Scientist: The target is a bacterial protein containing DUF3768, a domain of unknown function, and our sequence may be just one domain of it. The binder is a nanobody of 114 residues, with both chains numbered sequentially.

Target: MHDENATQMAALNGQARRSFDGCRVVITQGIQALGEASISSVLSAVRQFDAFTCDNDPFGEQDFGQITHDGHSIFWKFDYYDLDFTMHSPDPSDPSVTARILTVMLAEEY

Starting nanobody: QVQLVETGGGLVQPGGSLRLSCTASGFIFSFYDMTWYRQAPGKQRELVAVIRGNGGKTNYTDSVRGRFTISRDNTKNMVYLQMNSLKPEDTAVYYCNVWYLDSWGQGTQVTVSS

Where is the site?

Colleague: It lies mostly on target loops, at C54, D55, N56, P58, F59, E61, D63 and Y110. Strands contribute F64, Q66 and F75, and a helix adds N5, so the surface mixes rings with acidic and polar groups. All the structures and binding outcomes here are predictions from modeled complexes, not measurements.

Scientist: Each candidate is compared with the baseline, the best design so far. What does N59Q do in the nanobody's CDR2?

Colleague: Predicted affinity falls sharply. The binder's N59 lies against the target's M1 and F59 and hydrogen-bonds to the backbone of P58. Glutamine's extra carbon may put the amide out of register here, but the model cannot place this candidate reliably, so that is an inference.

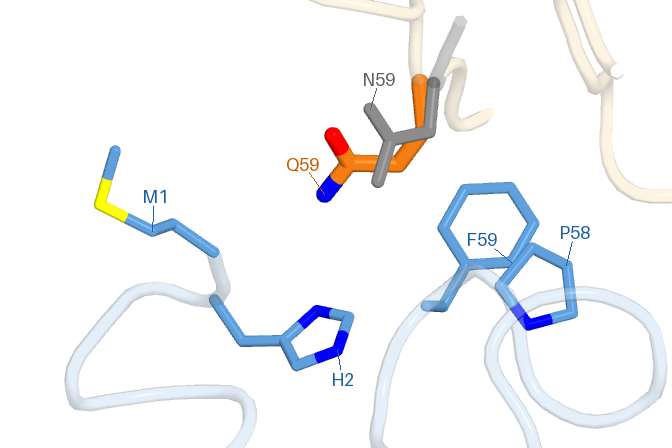
N59Q near target M1, P58 and F59, with the old side chain gray, the new one orange and target residues blue. Throughout, dashed lines are the polar contacts of just the one model drawn; the discussion ignores those that don't recur across predictions.

Scientist: What about Y32Q+Y100L+L101Y, across CDR1 and CDR3?

Colleague: The set is predicted to be strongly deleterious. The binder's Y32 rests on target Y110, and its Y100 on target F64, Q66 and F75, while L101 has no steady partner. Removing both rings could cost much of that packing, though no dependable complex emerges to show it.

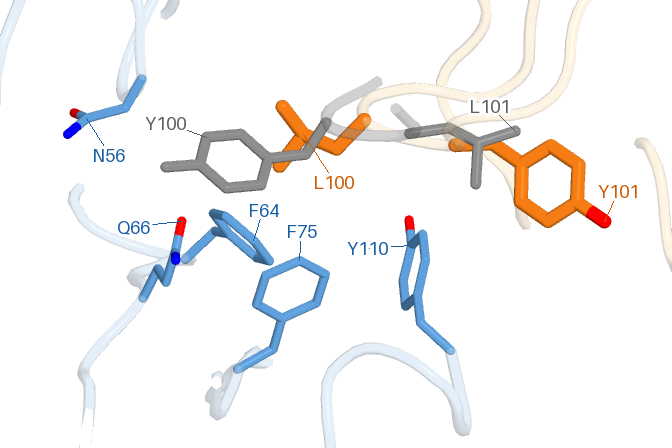
Y100L and L101Y with target F64, Q66, F75 and Y110.

Scientist: And N59Q+Y100W?

Colleague: It scores far below the baseline, with no settled binding mode. The mutations alter both the backbone hydrogen bond to target P58 and the ring against target F64 and F75. Since N59Q does badly alone, this tells us little about tryptophan.

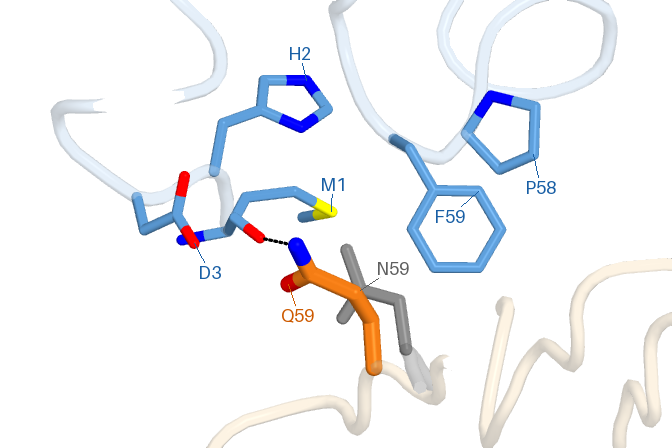
N59Q beside target M1, P58 and F59.

Scientist: How does D33A+Y100D fare?

Colleague: Predicted binding is much weaker, and the pose is uncertain. The binder's D33, in CDR1, sits near the like charge of target D63, so alanine could relieve repulsion. But aspartate at 100 offers a small charged group to the target's F64 and F75, which may outweigh any relief.

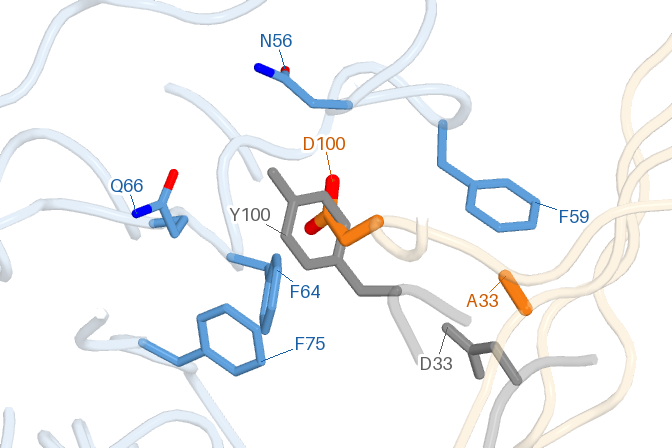
Y100D and D33A with target F59, F64, Q66 and F75.

Scientist: Take N54T+W99S+Y100W.

Colleague: Predicted affinity decreases steeply, leaving no trustworthy pose. In the baseline, the binder's N54 in CDR2 hydrogen-bonds to target H88. Its W99 in CDR3 covers target N56 and P58 and makes a backbone hydrogen bond to Y110. Serine could keep that bond but hardly that coverage, although the three mutations cannot be separated.

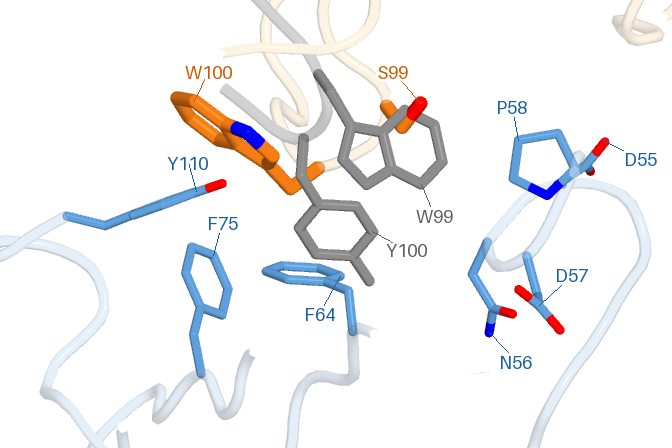
Y100W and W99S among target N56, P58, F64, F75 and Y110.

Scientist: What happens with I51V+R52E+N59D, all in CDR2?

Colleague: This candidate scores far below the baseline and has no reliable placement. The binder's I51 only grazes target F59, but R52 lies on that ring and forms salt bridges with target E61 and D63. Reversing its charge and adding another acid at 59 probably turns attraction into repulsion.

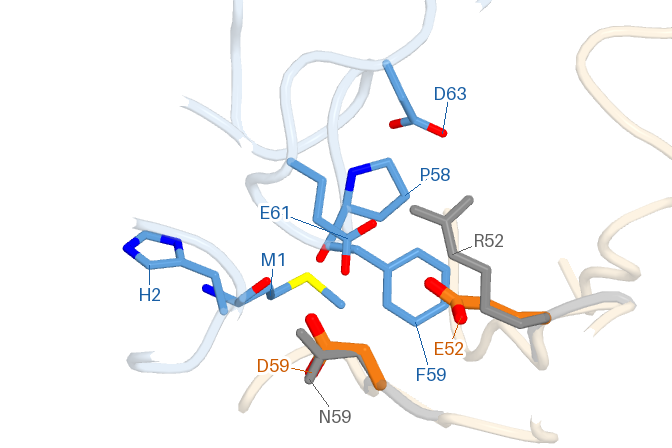
R52E and N59D laid onto the earlier design's pose, near target P58, F59, E61 and D63.

Scientist: And R52Q+N59I+Y100F?

Colleague: Predicted affinity falls a long way. Glutamine cannot form R52's salt bridges, isoleucine lacks the amide that bonds to target P58, and phenylalanine drops the tyrosine hydroxyl. Any of these might matter, and without a credible complex I cannot say which.

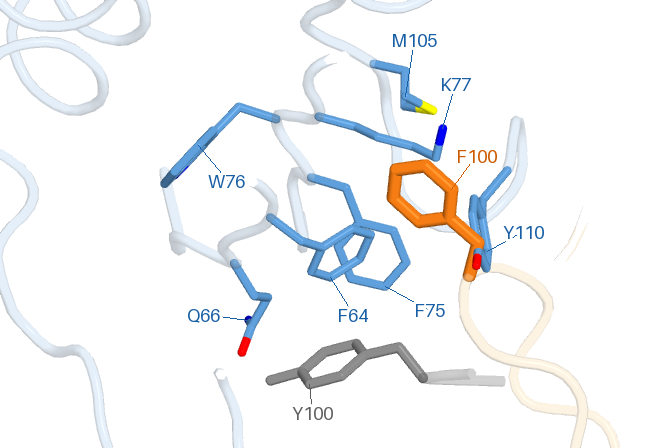
Y100F laid onto the earlier design's pose, near target F64, Q66 and F75.

Scientist: What does Y100W do by itself?

Colleague: It is predicted to be highly deleterious, and the model finds no convincing pose. A larger ring seems a reasonable partner for the target's F64 and F75, so the old contacts don't explain this. Perhaps it is hard to accommodate beside the binder's equally bulky W99.

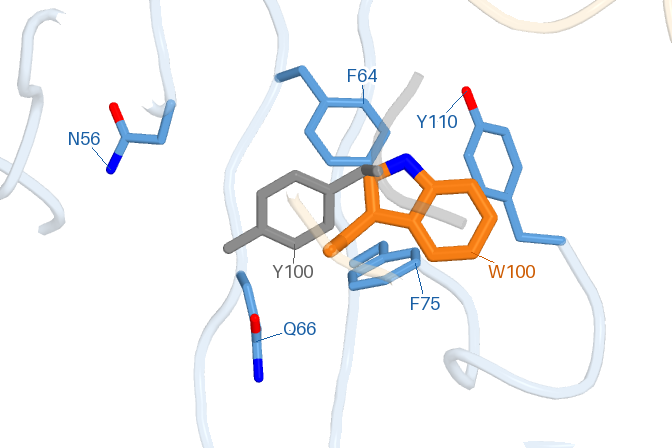
Y100W with target N56, F64, Q66 and F75.

Scientist: How about T58S+W99F+Y100W?

Colleague: Predicted affinity rises, and this becomes the baseline. The binder's F99 keeps the packing on target N56 and P58 and the backbone bond to Y110, and it also reaches F64. W100 retains target F64, Q66 and F75 and adds N56. In CDR2, S58 merely brushes target F59, as threonine does. A smaller ring at 99 may make room for the larger one at 100.

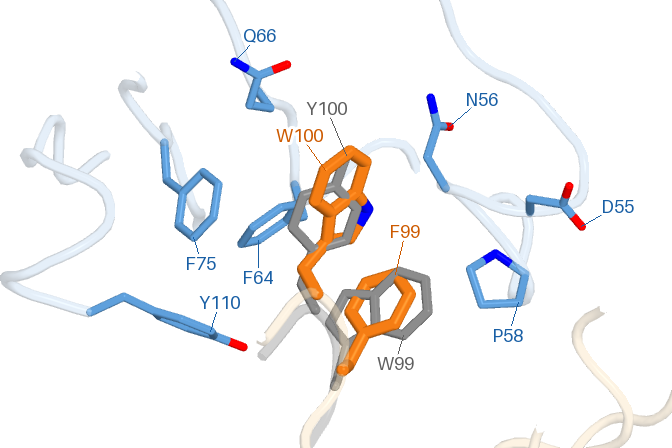
W99F and Y100W against target N56, P58, F64, Q66, F75 and Y110.

Scientist: From there, what about Y32F+V50A+K57R?

Colleague: Predicted binding is far weaker, with no dependable pose. In this baseline, the binder's Y32 hydrogen-bonds to the backbone of target Y110, which phenylalanine's side chain cannot do. In CDR2, V50 packs against target P58 and F59, where alanine might leave a gap. K57 lies on F59 and pairs with target D3 and E61, and arginine keeps its charge but changes its shape. No single cause is isolated.

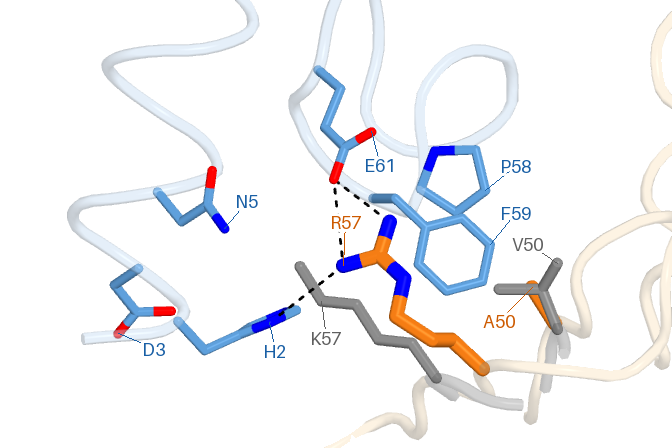
K57R and V50A near target D3, P58, F59 and E61.

Scientist: What does the reversion S58T do?

Colleague: It is predicted to be neutral, so the baseline keeps serine. Either residue makes only glancing contact with target F59. That suggests the earlier gain comes from W99F+Y100W.

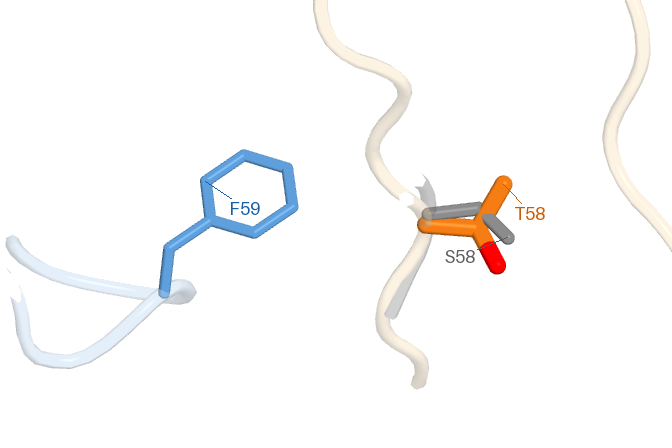
S58T beside target F59.

Scientist: And N54S+F99W+W100Y?

Colleague: Predicted affinity decreases. The binder's S54 loses the hydrogen bond to target H88 and scarcely reaches it. The restored W99 and Y100 touch the same target residues as F99 and W100, so the contacts reveal no loss there. The rings may fit less snugly, but N54S clouds the comparison.

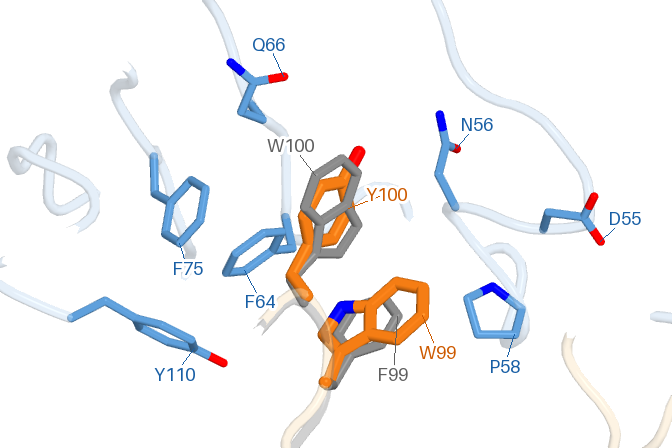
F99W and W100Y with target N56, P58, F64, Q66, F75 and Y110.

Scientist: What comes of G53S+N59Q, in CDR2?

Colleague: Predicted affinity increases greatly, and both mutations join the baseline. The binder's Q59 gives up asparagine's hydrogen bond to the backbone of target P58 and instead packs on P58 as well as F59. Position 53 has no steady target contact before or after. Elsewhere, the binder's N54 loses target H88, while W100 trades packing on target Q66 for D55.

Those contacts don't readily explain so large a gain. Serine may restrict the loop's flexibility and help it settle differently. N59Q is strongly deleterious in predictions for the starting design, so its effect may depend on S53 or the new CDR3 rings, or S53 may supply the gain.

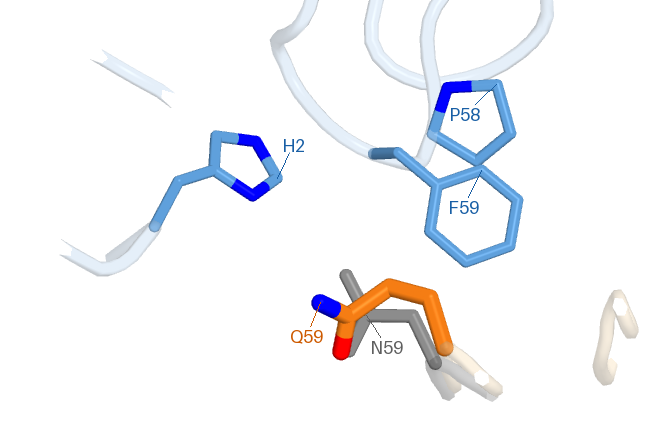
N59Q next to target P58 and F59.

Scientist: What about L101K, in CDR3?

Colleague: Predicted binding is stronger, so the baseline takes on K101. Where leucine has no consistent partner, lysine hydrogen-bonds to the backbone of target Y110. That residue ends the target chain as shown, and a positive side chain plausibly suits the terminal carboxylate. With only one mutation, the credit is clear.

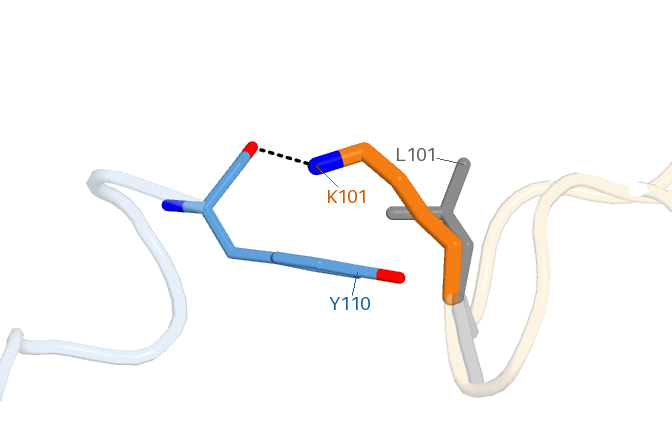
L101K beside target Y110.

Scientist: How does Y32R+R52W+F99L compare?

Colleague: It scores far below the baseline, and its placement is unresolved. The binder loses the Y32 ring against target Y110, the R52 salt bridges to target E61 and D63, and the F99 ring over target N56, P58 and F64. Tryptophan cannot replace the charge, and leucine lacks a flat face, so several losses may add up.

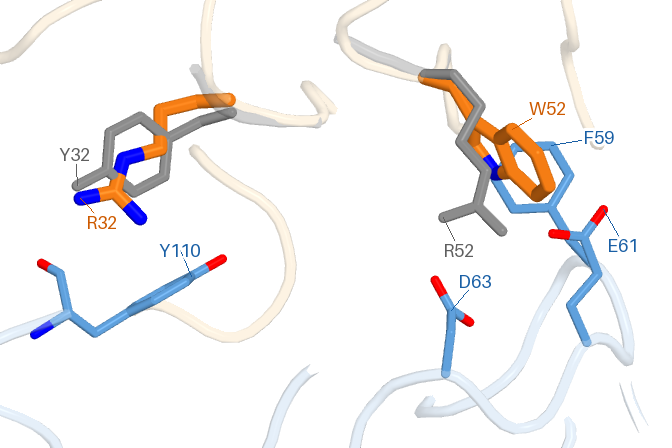
R52W and Y32R laid onto the earlier design's pose, near target F59, E61, D63 and Y110.

Scientist: And K57R+W100Y?

Colleague: Predicted affinity falls. The binder's R57 keeps the packing on target F59 and the salt bridge to E61, but lacks the hydrogen bond that lysine makes to target N5 in this baseline. Y100 still touches target N56, F64, Q66 and F75, yet loses tryptophan's contact with D55 and its hydrogen bond to Q66. Either mutation could account for the decrease.

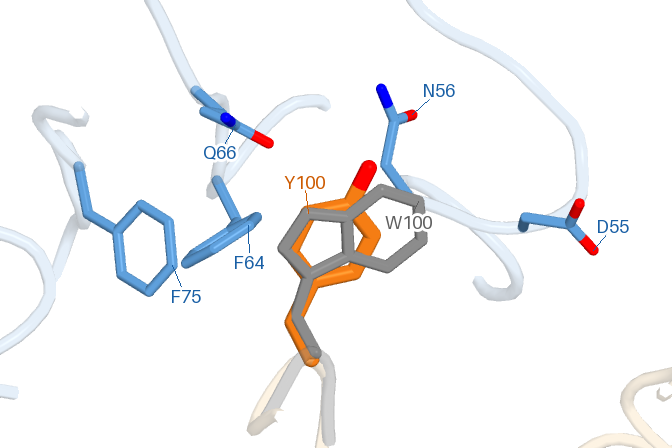
W100Y with target D55, N56, F64, Q66 and F75.

Scientist: Which design is best overall?

Colleague: The one carrying G53S+T58S+N59Q+W99F+Y100W+L101K. Its predicted binding is far stronger than the starting nanobody's, and its interface is modeled with confidence.

Final nanobody: QVQLVETGGGLVQPGGSLRLSCTASGFIFSFYDMTWYRQAPGKQRELVAVIRSNGGKSQYTDSVRGRFTISRDNTKNMVYLQMNSLKPEDTAVYYCNVFWKDSWGQGTQVTVSS

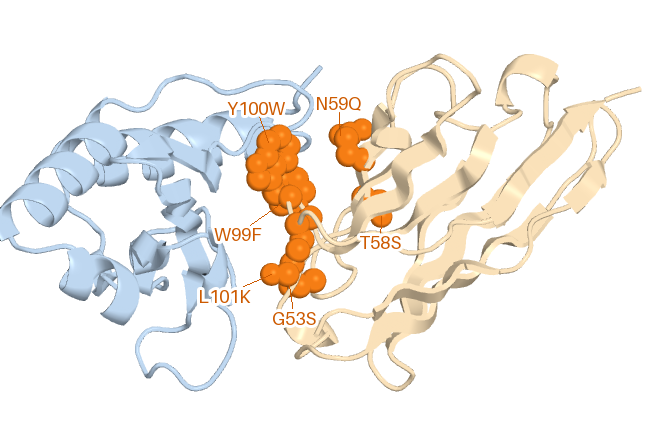
The whole final complex, with the target pale blue, the binder pale orange and side chains that differ from the start as orange spheres.

Scientist: So what does this target want from a binder?

Colleague: The predictions favor neighboring rings in CDR3: F99 over the target's N56, P58 and F64, and W100 against its D55, N56, F64 and F75, with a hydrogen bond to Q66. Around target Y110, the binder's Y32 and V98 provide packing, while the F99 backbone and K101 provide hydrogen bonds.

In CDR2, they favor positive side chains facing the acidic loop, with R52 pairing with target E61 and D63, and K57 with E61. Both also lie on target F59, alongside the binder's V50 and Q59. Glutamine at 59 is favored only in the design that also has S53 and the new rings, and position 58 accepts serine or threonine.

They argue against tryptophan at both 99 and 100, nonaromatic residues at 32, 99 or 100, and losing the positive charge at 52. Most of those warnings rest on combined mutations, and even a single mutation is best judged together with its neighbors.